# A nanobody on the strands of a thioesterase-like protein

The surface covered by this nanobody consisted mainly of β-strands, edged by loops. It belonged to a fluoroacetyl-CoA-specific thioesterase-like domain-containing protein from Thalassolituus, of which the sequence below may be one domain. All structures and binding effects described here came from computation, not from laboratory measurement.

Target: MQIGDRYELEVDITAAYTAQGLCTTIEERFPEVLATAKMIALMELAASRLMTPLLAAGELSVGVHVNVTHIAPTPVGASVKVSAEYLGKPADFYEFEVRLEDAAGIAGAGTHGRAIVAEERLLQGAERRR

Starting nanobody: QVQLVESGGGLVRPGGSLRLSCAASGSDFSIYSYGWYRQAPGKQRELVARIDPNGVANYADSVKGRFTISRDNAKNAVYLQMNSLKPEDTAVYYCNALLMRGRFEKYWGQGTQVTVSS

This is the structural model for those sequences.
Amino acid sequence: MQIGDRYELEVDITAAYTAQGLCTTIEERFPEVLATAKMIALMELAASRLMTPLLAAGELSVGVHVNVTHIAPTPVGASVKVSAEYLGKPADFYEFEVRLEDAAGIAGAGTHGRAIVAEERLLQGAERRR
Amino acid sequence: QVQLVESGGGLVRPGGSLRLSCAASGSDFSIYSYGWYRQAPGKQRELVARIDPNGVANYADSVKGRFTISRDNAKNAVYLQMNSLKPEDTAVYYCNALLMRGRFEKYWGQGTQVTVSS
């Protein structure tokens, strides 16, 4: 993976991708549009897929930081294109520009950092937090 | 609010050198990440070099060892030193600024033409 490498995925927005669809309670009401949390998940997926060739056996990539703006609401039933572009590794993290576009143009954008971790060591660290 | 103006492009023979400059104005220069992109006719714009606010540089494989990105916070300028130029380096070169911490901001310059030809 070198700077400027890109990955793009295309998805249709379903009711499960709304804040209402992600919510575990029935008391809150949220609009029937793409949730910011799901937009971020799709952006992470794009960056993660771009990193796949870097992973050795027993390694995973994990999100470290997200700095994005959700610019416009995308309705259920619309298609989006979600992309990541590798910007370089200024420290211990791989940095990406991430974007989400619908038929009307850009609807979300920002940056995302990911690290490579050994799965076993990560899970041991998580277990110690019990 | 950031304005970027590139300069230093031109015609050069293969093996030659050029130094591109990007003058930035309109905001605090020191907090931005800067990159040089290039676009050849019929091709997509590609990132060739990027330098973060701490001065750490990253390069595309096609330019490693030949190109050097730098920043001068006192002069609000970003530079791209291009050595050992090849015909495949012919492109319009664009300066780019990203604010990667806090709010996301992205700005482009107008571009400067680099032509490497016999």

Numbering ran sequentially along each chain, without an antibody convention. The binder's CDR2 loop lay along target residues Leu87 to Pro90, while its CDR3 loop crossed the strands carrying Asn67, Glu97 and Thr111. Each variant was built on the reference, the best design up to that point, and compared with it. Substitutions were always in the binder.

## Around target Leu87 and Thr111

The p.Arg50Met variant, set against the starting design, was a weaker predicted binder. Arg50 in CDR2 had packed against target Leu87, whereas methionine only grazed Leu87 and Ile3, and binder Leu98 also lost Leu87. Arginine's long hydrocarbon stem may have covered this leucine better than the shorter methionine could.

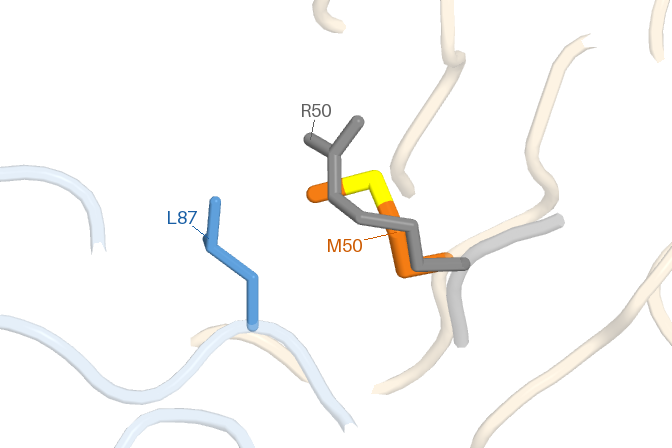
The p.Arg50Met substitution beside target Leu87, with the old side chain gray, the new one orange and target residues blue. Throughout, dashed lines are the polar contacts of just the one model drawn; the description keeps to bonds found in a majority of the models.

The predicted effect of p.Leu99Phe was a large drop in affinity. Leu99 in CDR3 had made no steady target contact, yet with phenylalanine the binder could not be placed reliably. No contacts explained this, though a rigid ring might have disturbed the loop.

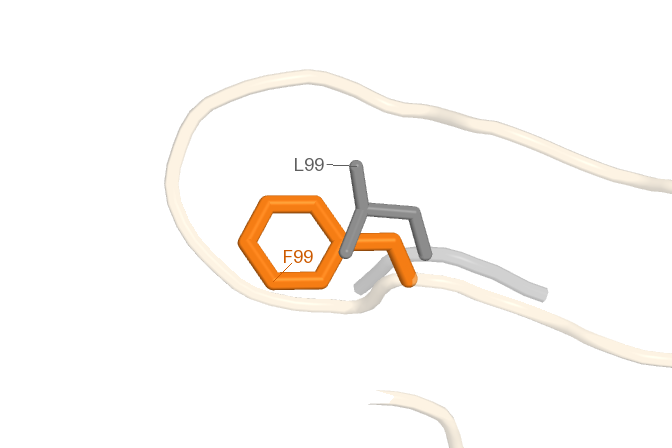
The p.Leu99Phe substitution, with no target residue near enough to draw.

Our model estimated that p.Leu99Arg boosted binding, and this variant became the reference. Unlike leucine, the arginine brushed target Thr111, while binder Leu47 lost its packing on target Leu87. These changes hardly explained the gain; perhaps a flexible, polar side chain suited the loop better.

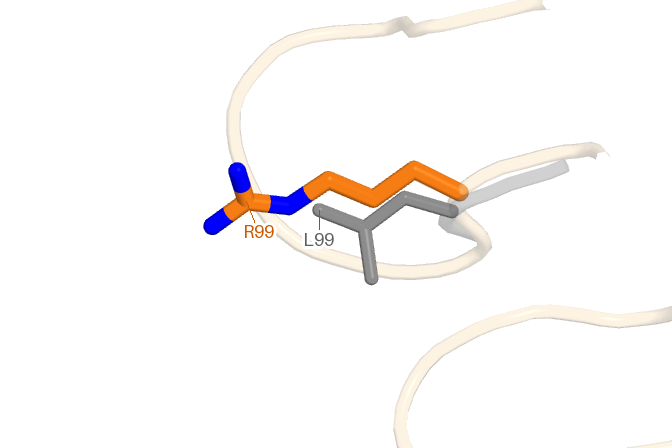
The p.Leu99Arg substitution, with no target residue within drawing range.

Against this new reference, p.Met100Ile gave a weaker predicted binder. Isoleucine kept the backbone hydrogen bond to target Asn67 but lost methionine's packing on target Glu95 and Thr111, although binder Leu47 regained Leu87. The shorter, branched side chain probably could not reach as far across the strands.

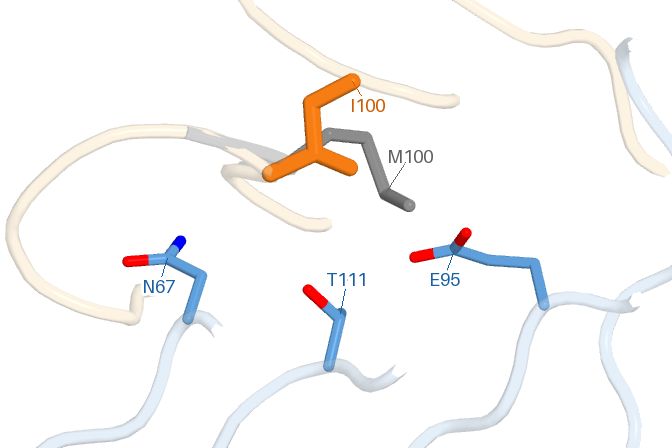
The p.Met100Ile substitution with target Asn67, Glu95 and Thr111.

## CDR2 beside target Pro90 and Ile3

Introducing p.Val56Tyr left predicted affinity about the same, so valine stayed. Both side chains packed on target Pro90, and binder Leu47 again met target Leu87. Aromatic rings often stack well on proline, but this one found no additional partner.

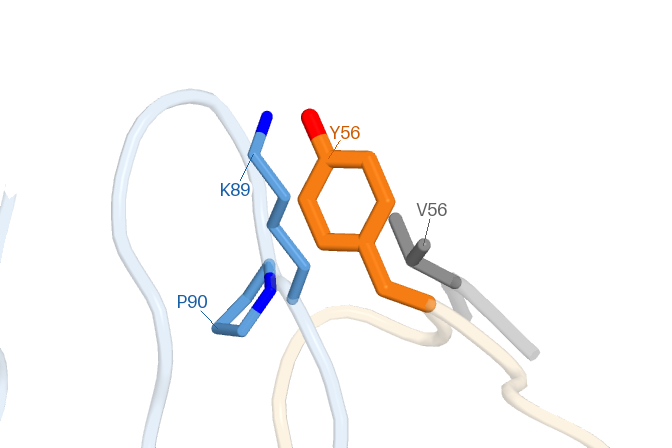
The p.Val56Tyr substitution beside target Lys89 and Pro90.

The model estimated that p.Tyr59Phe did not appreciably change binding, and the reference stood. Either ring only skimmed target Ile3, suggesting that the hydroxyl contributed little. The contact between binder Leu47 and target Leu87 returned here too, without evident benefit.

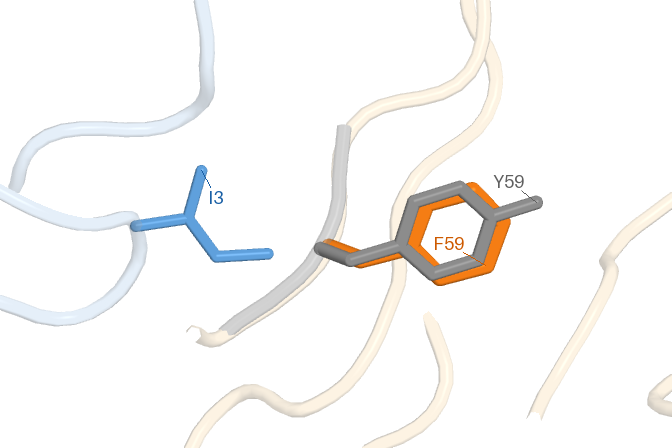
The p.Tyr59Phe substitution near target Ile3.

## CDR3 and the strand carrying target Glu97

The p.Arg99Pro variant was a far weaker predicted binder than the reference. Binder position 99 exchanged a glancing contact with target Thr111 for one with Asn67, and framework Tyr37 lost its hydrogen bond to target Glu85. Proline restricts the backbone and lacks an amide hydrogen, so it may have reshaped CDR3.

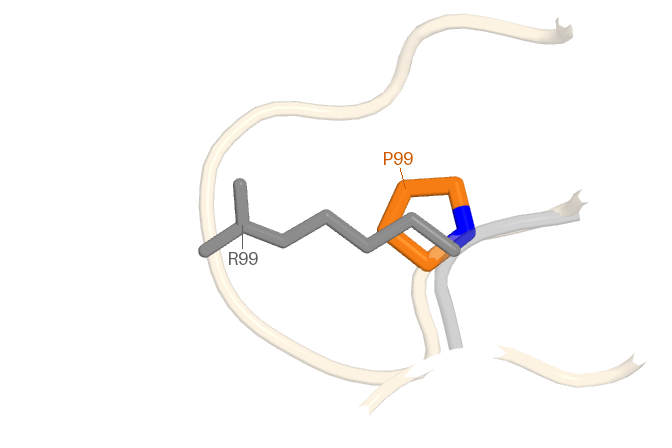
The p.Arg99Pro substitution, with no target residue close enough to show.

Combining p.Arg50Gly with p.Lys106Arg sharply lowered predicted affinity. Binder Arg50 had rested on target Leu87, and Lys106 had formed a salt bridge with target Glu97, close to the like charge of target Arg99. The variant had no dependable binding geometry. Glycine removed a packing side chain and arginine enlarged a charged group, but their effects could not be separated.

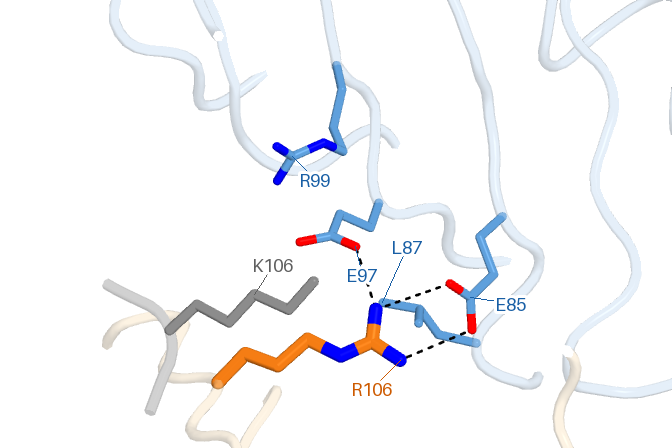
The p.Lys106Arg substitution with target Glu85, Leu87, Glu97 and Arg99.

Our model estimated that p.Phe104Arg greatly diminished binding. Phe104 had packed on target Glu97, Ala109 and Gly110. Arginine kept the latter pair and formed a salt bridge with Glu97, but brought positive charge near target Arg99. Binder Arg101 gained packing on target His65, while Tyr37 lost its bond to target Glu85. The salt bridge apparently could not offset repulsion and the missing ring.

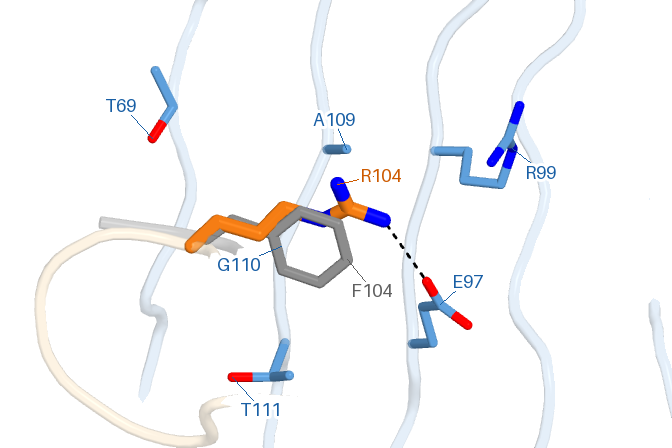
The p.Phe104Arg substitution among target Thr69, Glu97, Arg99 and Ala109 to Thr111.

## The Gly88 and Gly110 patches of the target

The p.Asn58Asp variant was a stronger predicted binder and replaced the reference. Aspartate preserved asparagine's packing on target Gly88 and its hydrogen bond to the Lys89 backbone, and added packing on Ile3. Binder Leu47 also regained target Leu87. A carboxylate can accept a strong hydrogen bond from a backbone amide, which may have helped.

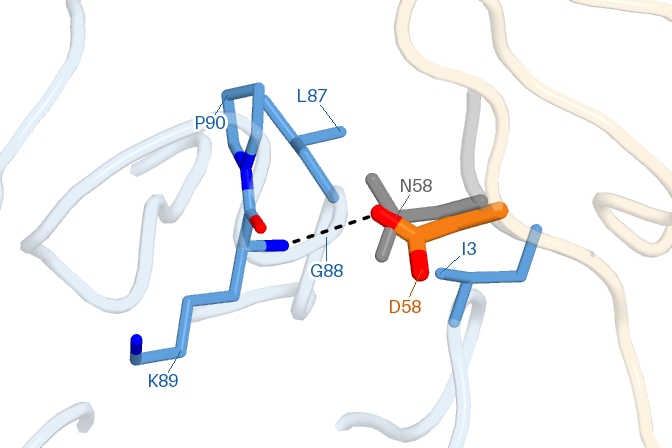
The p.Asn58Asp substitution with target Ile3 and Leu87 to Pro90.

Pairing the reversion p.Asp58Asn with p.Phe104Leu lowered predicted affinity substantially. Binder position 58 lost target Ile3 while holding Gly88 and Lys89. Phe104 had covered target Glu97, Ala109, Gly110 and Thr111, of which leucine retained only Ala109. Binder Met100 gained packing on target Glu95, but this comparison alone could not apportion the loss.

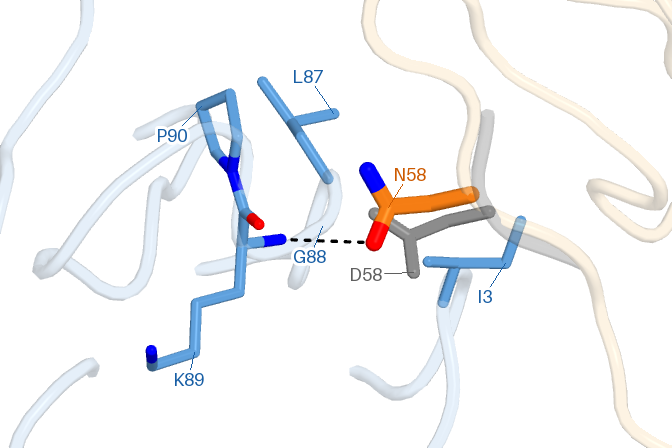
The p.Asp58Asn substitution beside target Ile3 and Leu87 to Pro90.

The model estimated that p.Phe104Leu alone, with binder Asp58 retained, also greatly diminished binding. Leucine reached target Ala109 and Gly110 but not Glu97 or Thr111, and binder Leu98 lost target Leu87. This substitution was therefore sufficient for a large predicted loss. Alanine and glycine leave a shallow surface, which a flat ring probably covered better.

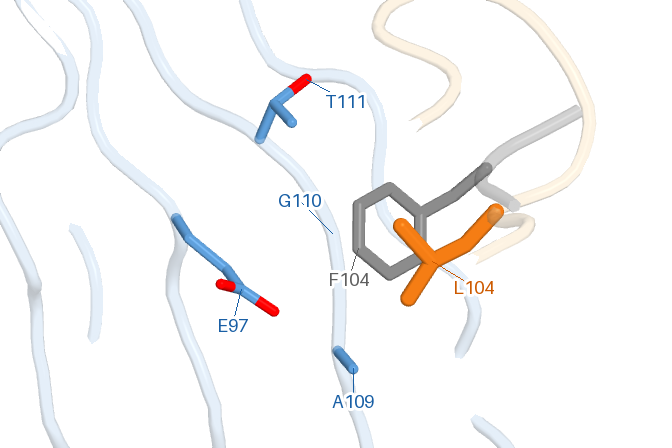
The p.Phe104Leu substitution over target Glu97 and Ala109 to Thr111.

The p.Phe104Met variant, compared with the same reference, was a much weaker predicted binder. Methionine packed on target Glu97 and Gly110 but gave up Ala109 and Thr111. Hydrophobicity alone seemed insufficient without the breadth of an aromatic ring.

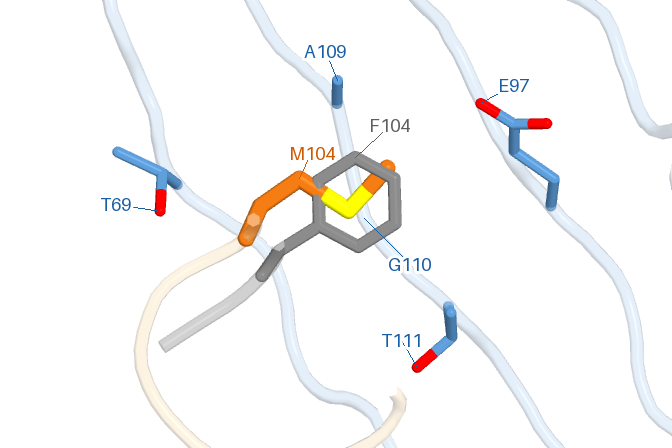
The p.Phe104Met substitution with target Thr69, Glu97 and Ala109 to Thr111.

## Polar target residues along CDR3

Together, p.Leu98Trp and p.Arg101Tyr caused a steep fall in predicted affinity. Binder Leu98 had packed on target Leu87, and Arg101 had both packed against and hydrogen-bonded to target His65. The variant yielded no trustworthy arrangement on the target. Crowding by tryptophan or loss of arginine's polar contact was plausible, but neither substitution was tested alone.

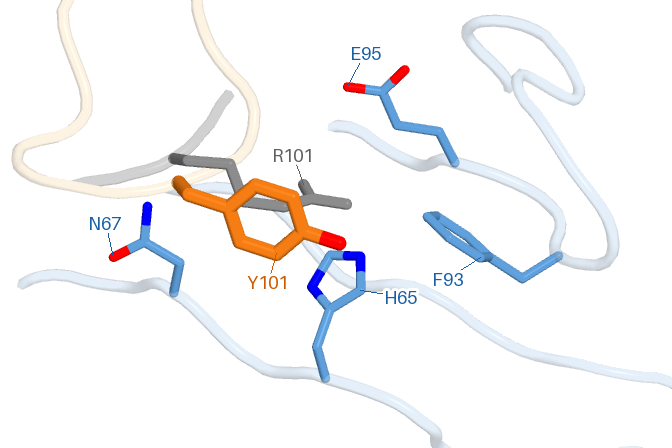
The p.Arg101Tyr substitution near target His65, Asn67, Phe93 and Glu95.

Our model estimated that p.Asp52Ala with p.Phe104Tyr boosted binding, and both were carried forward. Alanine packed on target Pro90, as aspartate had. Tyrosine kept the ring on target Ala109 and Gly110, and traded packing on Glu97 and Thr111 for hydrogen bonds to target Glu97 and Arg99. Binder Leu98 gained target Glu97, while Leu47 lost Leu87 and Met100 lost its backbone bond to Asn67. A hydroxyl can both donate and accept hydrogen bonds, suiting that oppositely charged pair, but removing a charge beside Pro90 might also have helped. Neither substitution could claim the gain alone.

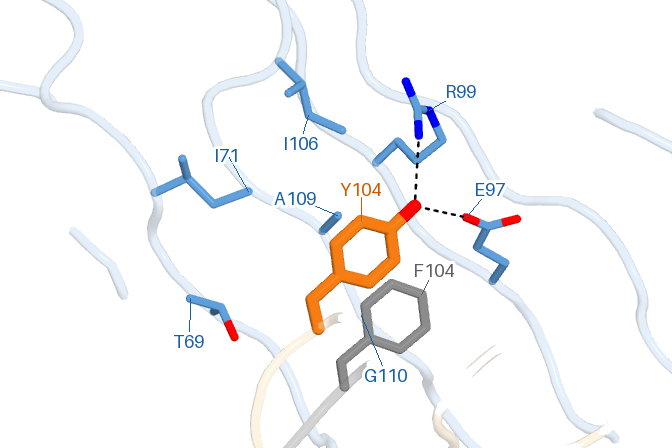
The p.Phe104Tyr substitution among target Thr69, Ile71, Glu97, Arg99, Ile106, Ala109 and Gly110.

The p.Arg103Asn variant was a roughly equivalent predicted binder, so arginine was retained. Both side chains made only marginal contact with target Thr69, suggesting that this CDR3 position lay at the fringe of the interface.

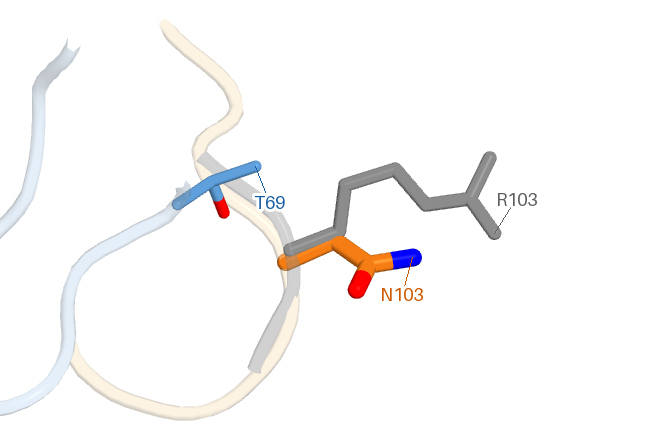
The p.Arg103Asn substitution beside target Thr69.

## The assembled interface

The best design carried p.Asp52Ala, p.Asn58Asp, p.Leu99Arg and p.Phe104Tyr. Its interface was confidently modelled, and its predicted binding far exceeded that of the starting nanobody.

Final nanobody: QVQLVESGGGLVRPGGSLRLSCAASGSDFSIYSYGWYRQAPGKQRELVARIAPNGVADYADSVKGRFTISRDNAKNAVYLQMNSLKPEDTAVYYCNALRMRGRYEKYWGQGTQVTVSS

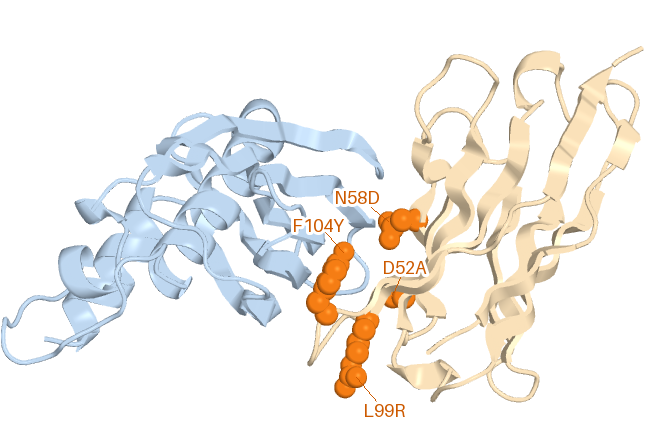
The whole final complex, with the target pale blue, the binder pale orange and side chains that differ from the start as orange spheres.

Along the target stretch from Leu87 to Pro90, the predictions favored binder Arg50 on Leu87, accompanied by Leu98, and Asp58 at the Lys89 backbone. Framework Tyr37, Leu47 and Asp61 added contacts with target Glu85, Ile3 and Gln2, respectively. Binder positions 56, 59 and 103 tolerated the replacements tried.

Across the strands, the predictions favored an aromatic ring at binder position 104 over target Ala109 and Gly110, with tyrosine, introduced alongside Ala52, also bonding to target Glu97 and Arg99. Unbranched Met100 reached target Thr111, and arginine was preferred at binder position 99 despite little direct contact. The best design also retained binder Arg101 at target His65 and Glu95, and Lys106 at Glu97.

The predictions argued against arginine, leucine or methionine at binder position 104, phenylalanine or proline at 99, isoleucine at 100 and methionine at 50. They also disfavored Gly50 with Arg106, and Trp98 with Tyr101, though only as pairs.